The target is a CoA-binding protein from a Cloacimonadota bacterium.

Target sequence: MNPTEVLRKYNKYAVVGATRNKEKFGYKIYKTIKNYDKTVFPVNPRYDSIDGVFCFSSISEIPEKPEVVVAVVPPRATDKLIDECKRLGIDVMWLQPGTYNDATLQKCKDVDIEAVYGACIMLKLKEQ

Starting binder sequence: QKKYEALGMTLAEYRAMLLEKRERARQEREANGGNTEPGERIRLYEPADSNSPEGRAYDRAMERFYNREDRRRNQ

This is the structural model for those sequences.
Amino acid sequence: MNPTEVLRKYNKYAVVGATRNKEKFGYKIYKTIKNYDKTVFPVNPRYDSIDGVFCFSSISEIPEKPEVVVAVVPPRATDKLIDECKRLGIDVMWLQPGTYNDATLQKCKDVDIEAVYGACIMLKLKEQ
Amino acid sequence: QKKYEALGMTLAEYRAMLLEKRERARQEREANGGNTEPGERIRLYEPADSNSPEGRAYDRAMERFYNREDRRRNQ
């Protein structure tokens, strides 16, 4: 499924690597998704909240299963996130630039997770 | 459906439960020198939050992609 099809089909997103630091992409991505009428859950174990919104420490805490998990974390963290997604029955991951390598993409294939990569979710949302 | 409904809780009660669990985990991390699963996750995610050498390298990869794609869209 290409990036545009994912954004059209799905409305519930988790942003893993969301942050309070407005200069980091994790903040910008979280706010952009929220501003485009998507349901978005920020995930980062460092924070109890981001901009007054409850922040989850893991995707397993999210009260509604997200349809898409957006990785905004380094490849080592993305590796563990794939395992969590598989355990929770989440089949679609959006891998932001810098969050994956070839081993990451192969792992997604091995566990039947559809990886969206080679695209920035902020830019794709703005094309709508 | 929603986890808090399955537990017979309100959303507010569910969030309070999560915060209590996090406080206990923080105390356990301090007692164990940071050798718990929440501490491991915090360390793995730090480059997304920080301006450490790894954090800056992480940012540059995403910045290069974003700026290249942004230029293409503005042509």

All structures and binding effects here are computed predictions, and none has been measured.

We begin with two binder substitutions, leucine 19 to glutamine and alanine 48 to leucine, and this variant is predicted to bind worse than the starting design. Leu19 lies against the target's Asp48 and Phe54, whereas glutamine keeps only Phe54. In a binder loop, Ala48 grazes the target's Gly17, Thr19, Lys24 and Val72, while the larger leucine reaches Val73 and Pro74. Lost hydrophobic contact or a crowded loop could be responsible, but the pairing keeps us from telling which.

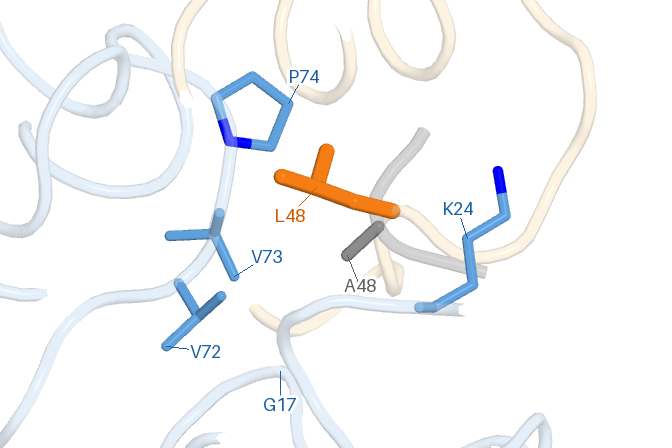
Alanine 48 to leucine, with the old side chain in gray, the new one in orange, and the target's Gly17, Lys24, Val72, Val73 and Pro74 in blue. Throughout, dashed lines are the polar contacts of just the one model drawn; the text counts only contacts that most of the models share.

Changing methionine 62 to tryptophan, in the binder's fourth helix, gives a variant predicted to bind worse. Methionine nestles among the target's Phe25, Val72 and Pro97. Tryptophan gives up Val72, reaches Ile29, Gln96 and Cys120, and hydrogen bonds to the backbone of Pro97. Elsewhere, the binder's Arg41 and Ser50 lose hydrogen bonds to the target, so the bulky ring may fit only by shifting the binder.

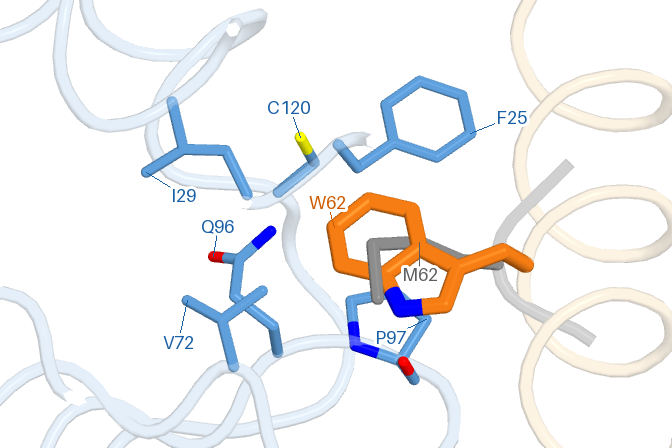
Methionine 62 to tryptophan, among the target's Phe25, Ile29, Val72, Gln96, Pro97 and Cys120.

With lysine 2 to glycine, near the binder's amino terminus, the prediction is for worse binding. Lysine rests against the target's Glu64, while glycine only brushes Pro63. Removing a positive side chain beside an acidic one plausibly costs both contact and electrostatic attraction. The starting design remains the parent sequence.

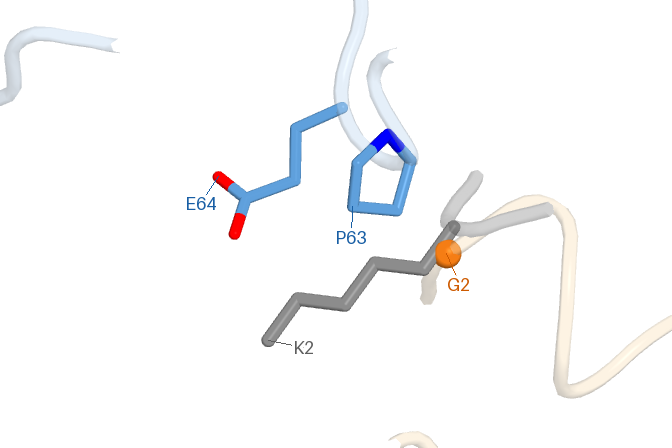
Lysine 2 to glycine, beside the target's Pro63 and Glu64.

The next variant combines serine 50 to threonine with tyrosine 58 to methionine, and it is predicted to bind better. In the fourth helix, Tyr58 contacts the target's Val72, Val73, Pro74, Gly98 and Thr99, and hydrogen bonds to the backbone of the valines. Methionine keeps those neighbors without the hydrogen bonds. In the loop, threonine gives up serine's backbone hydrogen bond to the target's Lys24. A flexible, nonpolar chain may suit the largely hydrophobic patch around position 58, although neither substitution is tested alone. Both enter the parent sequence.

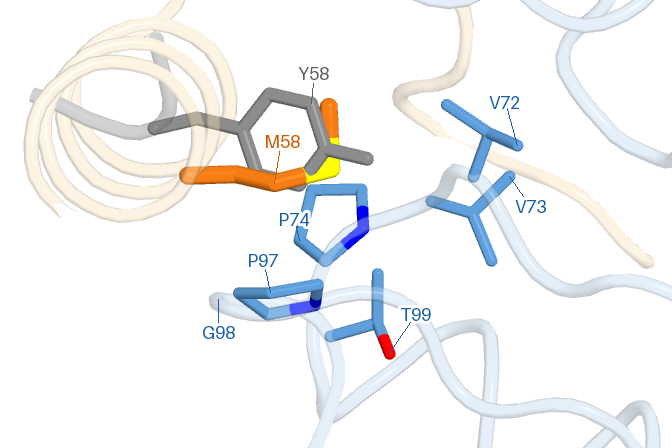
Tyrosine 58 to methionine, against the target's Val72, Val73, Pro74, Gly98 and Thr99.

Alanine 6 to glutamate, together with glutamate 46 to alanine, is predicted to bind about as well as this parent sequence. Position 6, in the first helix, has no lasting contact with the target either way. In the loop, Glu46 only skims the target's Ala77, and alanine settles against its Arg46. Little is given up or gained, and neither substitution is kept.

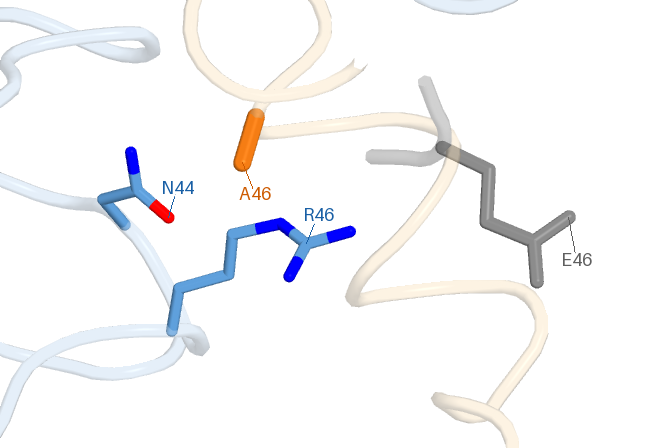
Glutamate 46 to alanine, near the target's Asn44 and Arg46, with the old binder laid onto the new pose.

Aspartate 70 to serine leaves predicted binding essentially unchanged. Both residues, late in the fourth helix, sit at the fringe of the target's Leu123. The negative charge apparently matters little here, and the parent sequence stays as it is.

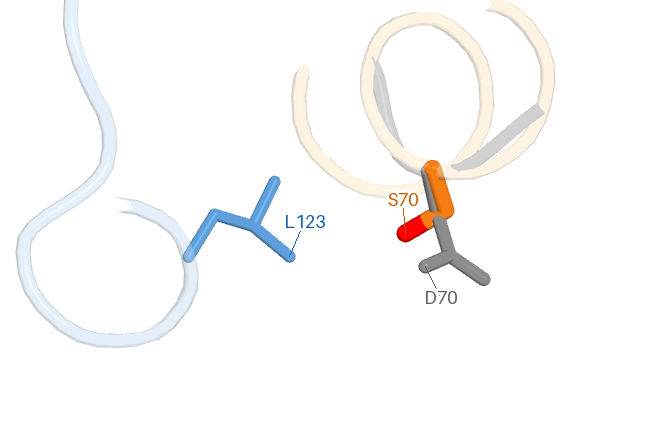
Aspartate 70 to serine, near the target's Leu123.

Pairing alanine 12 to glutamate with glutamate 46 to alanine makes no clear difference to predicted binding. Position 12, in the second helix, stays clear of the target, and position 46 trades a glancing contact with the target's Ala77 for one with its Arg46. Neither substitution is carried forward.

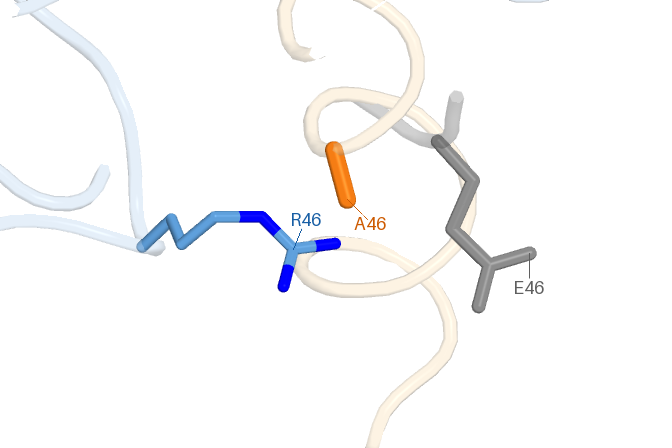
Glutamate 46 to alanine, beside the target's Arg46, with the old binder laid onto the new pose.

A variant carrying lysine 3 to phenylalanine and methionine 62 to histidine is predicted to bind worse. In the first helix, phenylalanine preserves lysine's contact and backbone hydrogen bond with the target's Pro63, but its ring cannot replace the hydrogen bond to the backbone of Ser60. Histidine leaves the target's Val72 and gains a hydrogen bond to Gln96. Either could contribute to the decline, and both are dropped.

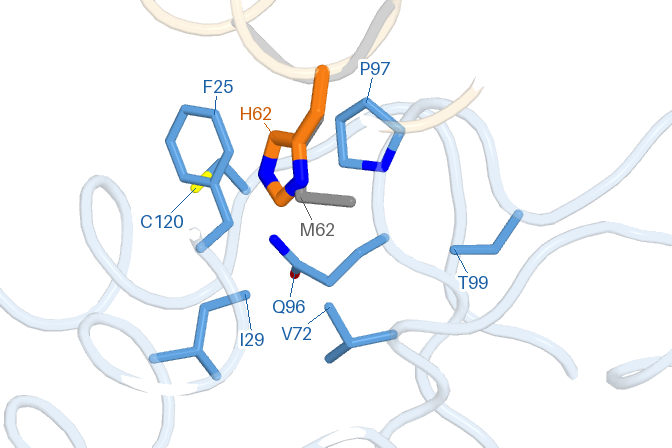
Methionine 62 to histidine, among target residues including Phe25, Val72, Gln96 and Pro97.

For arginine 15 to lysine with arginine 73 to alanine, predicted binding holds level. In the second helix, lysine lies against the target's Phe54 as arginine does. Near the binder's far end, alanine loses Arg73's contact with the target's Leu123 and its salt bridge to Glu127. That bridge may be worth little, as is common for ion pairs exposed to water. The parent sequence keeps both arginines.

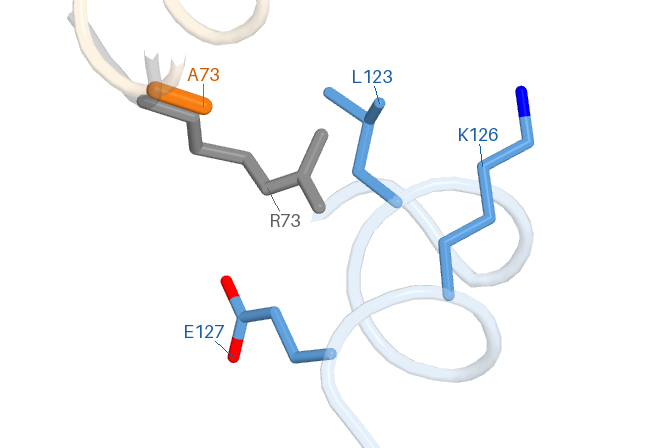
Arginine 73 to alanine, near the target's Leu123, Lys126 and Glu127.

Now take tyrosine 14 to arginine with arginine 43 to threonine, a variant predicted to bind worse. Arg14 retains tyrosine's hydrogen bond to the backbone of the target's Glu61 and adds contact with Glu61 and Pro63. Position 43, in the third helix, goes from no steady contact to grazing the target's Lys80. Meanwhile the binder's amino terminus rearranges: Tyr4 gains hydrogen bonds, but Lys2 leaves the target's Glu64 and Lys3 loses its bonds to Ser60 and Pro63. That disturbance may explain the result, and neither substitution is kept.

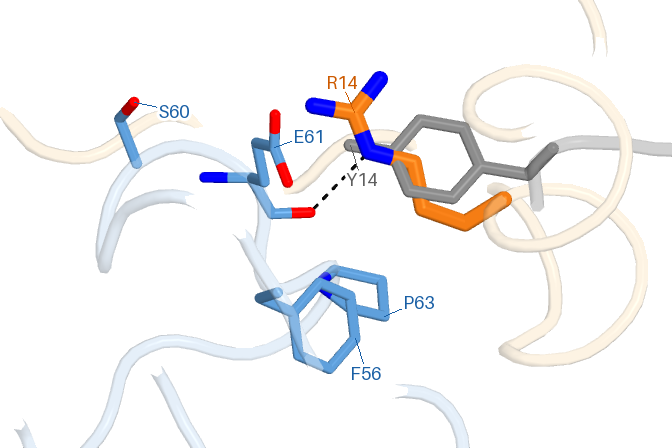
Tyrosine 14 to arginine, beside the target's Phe56, Ser60, Glu61 and Pro63.

Arginine 43 to tyrosine and proline 47 to phenylalanine together are predicted to bind much like the parent sequence. Neither original residue holds a steady contact. The new tyrosine meets the target's Ala77 and Lys80, and the phenylalanine meets Pro74, Arg76 and Ala77. Added aromatic contact brings no evident gain along this partly charged surface, and the pair is set aside.

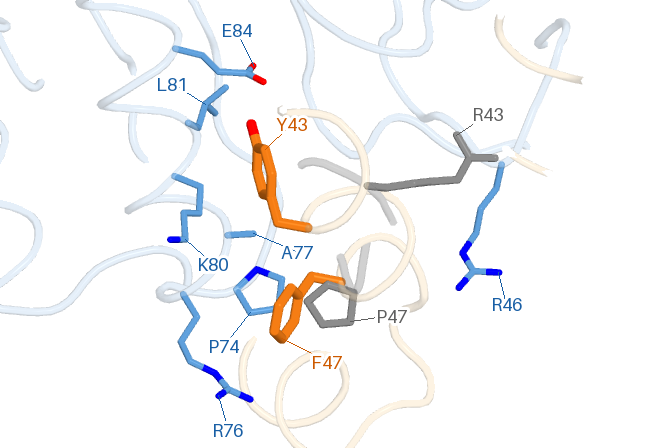
Proline 47 to phenylalanine and arginine 43 to tyrosine, near target residues including Pro74, Arg76, Ala77 and Lys80.

On its own, alanine 6 to glutamate has no appreciable effect on predicted binding. Neither side chain engages the target, which fits the earlier result at this position, and alanine stays.

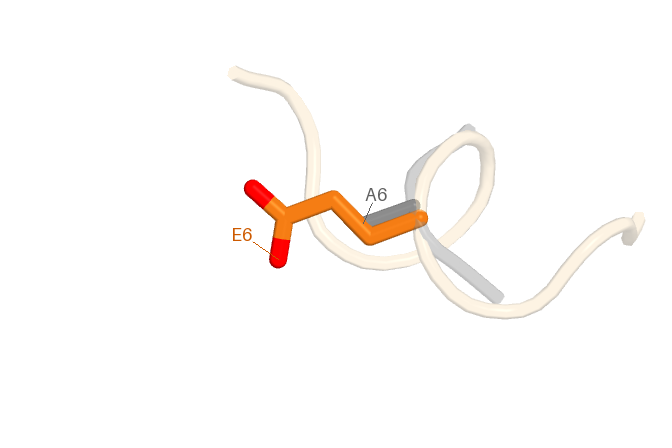
Alanine 6 to glutamate, with no target residue close enough to be drawn.

Combining proline 38 to aspartate with aspartate 70 to serine yields a variant predicted to bind better. Position 38, in the third helix, makes no steady target contact before or after, and position 70 remains at the edge of the target's Leu123. Further along the third helix, however, Arg41 regains a hydrogen bond to the backbone of the target's Ser57, and Leu44 meets Arg76 and Ala77. Since the serine alone made no difference, Asp38 may help by reseating this helix, though it could need the serine too. Both join the parent sequence.

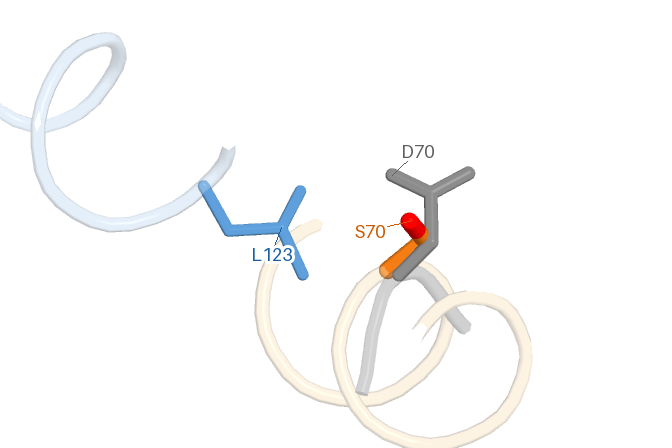
Aspartate 70 to serine, next to the target's Leu123.

Leucine 18 to valine is predicted to bind worse than the updated parent sequence. From the second helix, leucine spans the target's Phe54, Phe56 and Glu61. Valine, a carbon shorter, no longer reaches Phe56. This aromatic patch seems to need the longer hydrophobic side chain, so leucine stays.

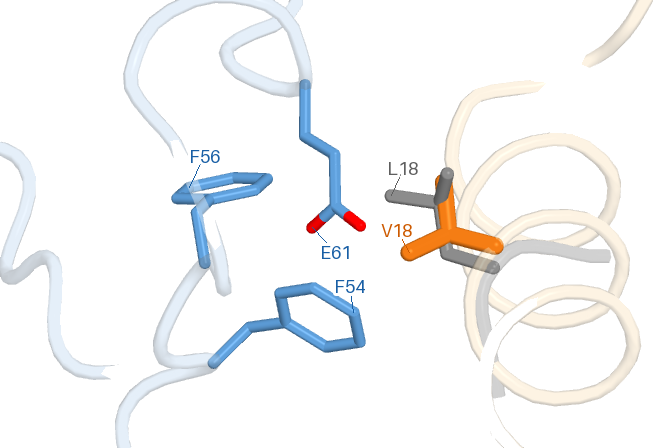
Leucine 18 to valine, facing the target's Phe54, Phe56 and Glu61.

With tyrosine 4 to threonine and arginine 15 to glutamate, the variant is predicted to bind about the same. Threonine only brushes the target's Pro63, which tyrosine lies against. Glutamate keeps arginine's contact with the target's Phe54, as lysine did, suggesting that this contact depends little on charge. The parent sequence is unchanged.

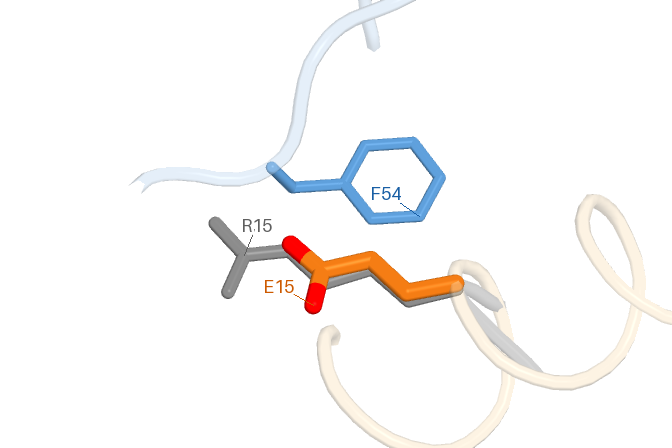
Arginine 15 to glutamate, against the target's Phe54.

Glutamate 46 to alanine, made alone in the current parent sequence, is predicted to bind better. Here Glu46 forms a salt bridge with the target's Arg46, whereas alanine merely grazes Arg46 and Asn44. The binder's Asp49 also loses its bridge to that arginine. In exchange, binder Tyr45 hydrogen bonds to target Glu84, Pro47 meets target Val73, and Lys2 forms a salt bridge with target Glu64. The loop may settle more favorably with a small residue. The same substitution brought no gain in pairs on the earlier parent sequence, so its benefit appears to depend on context. Alanine is carried forward.

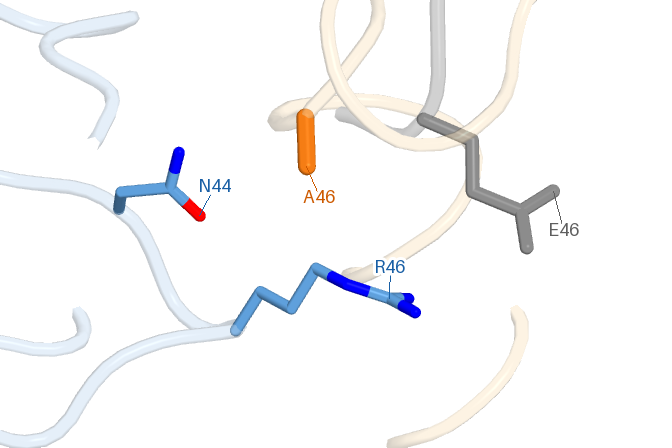
Glutamate 46 to alanine, beside the target's Asn44 and Arg46.

Arginine 22 to lysine with methionine 62 to histidine leaves predicted binding about where it was. In the second helix, Arg22 forms salt bridges with the target's Asp48 and Glu61 and lies against Phe54 and Phe56. Lysine loses these, keeps the hydrogen bonds to the backbone of the target's Tyr47 and Cys55, and adds one to Ser57. Histidine again trades the target's Val72 for a hydrogen bond to Gln96. New salt bridges, from binder Lys21 to target Glu61 and binder Glu40 to target Arg76, may compensate. Histidine is therefore not always costly, which casts some suspicion on its earlier partner, Phe3. Neither substitution is kept.

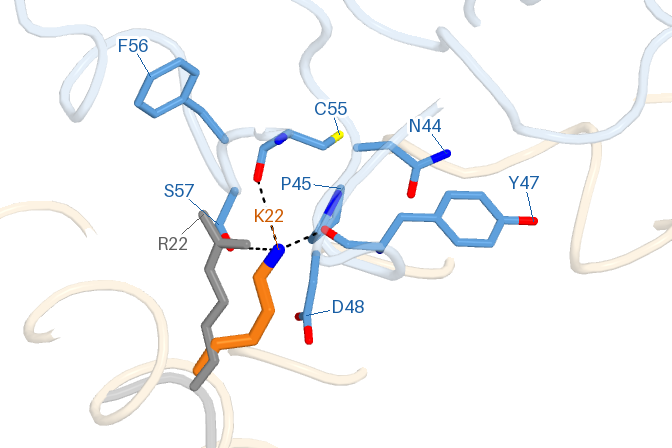
Arginine 22 to lysine, among target residues including Tyr47, Asp48, Cys55, Phe56 and Ser57.

Changing isoleucine 42 to lysine, in the third helix, is predicted to make binding worse. Isoleucine rests on the target's Pro45. Lysine keeps that contact but also approaches the target's Arg46, probably replacing a comfortable hydrophobic fit with repulsion between positive charges. Isoleucine stays.

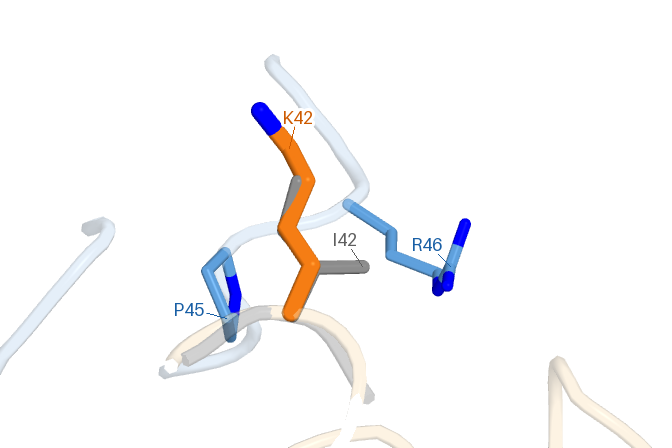
Isoleucine 42 to lysine, beside the target's Pro45 and Arg46.

The best design overall carries proline 38 to aspartate, glutamate 46 to alanine, serine 50 to threonine, tyrosine 58 to methionine and aspartate 70 to serine. It is predicted to bind far better than the starting design, with a confidently modelled interface.

Its sequence is: QKKYEALGMTLAEYRAMLLEKRERARQEREANGGNTEDGERIRLYAPADTNSPEGRAMDRAMERFYNRESRRRNQ

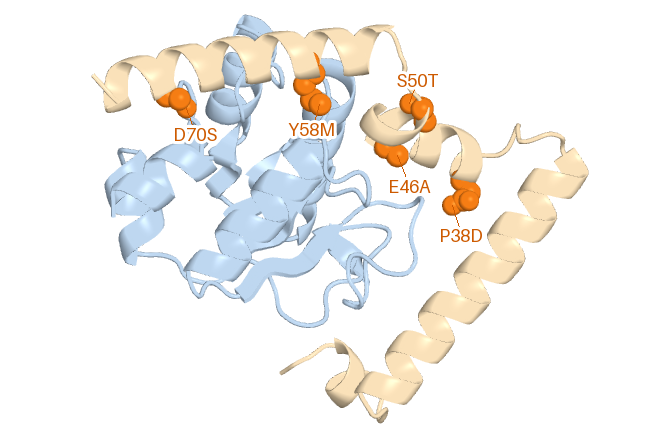
The whole final complex, with the target in pale blue, the binder in pale orange, and side chains that differ from the start as orange spheres.

So what does this target want from a binder? The predictions favor hydrophobic side chains of fitting size: leucine at 18 against the target's Phe54 and Phe56, isoleucine at 42 on its Pro45, and methionines at 58 and 62 along the surface formed by its Phe25, Val72 and Pro97 to Thr99. The binder's Tyr45, Phe65 and Tyr66 add aromatic contact, and Asp49 and Asp59 add polar contact, though none of these is varied.

Around those anchors, the predictions favor lysines at 2 and 3 near the target's Ser60 to Glu64 stretch and, in this background, a small residue at 46 and Asp38 paired with Ser70. Positions 6, 12, 15 and 73 appear tolerant. The predictions argue against stripping the side chain at 2, shortening it at 18, putting tryptophan at 62, or placing a positive charge at 42 beside the target's Arg46. An added contact or salt bridge is no guarantee of better predicted binding, and the fit of the whole binder seems to matter more.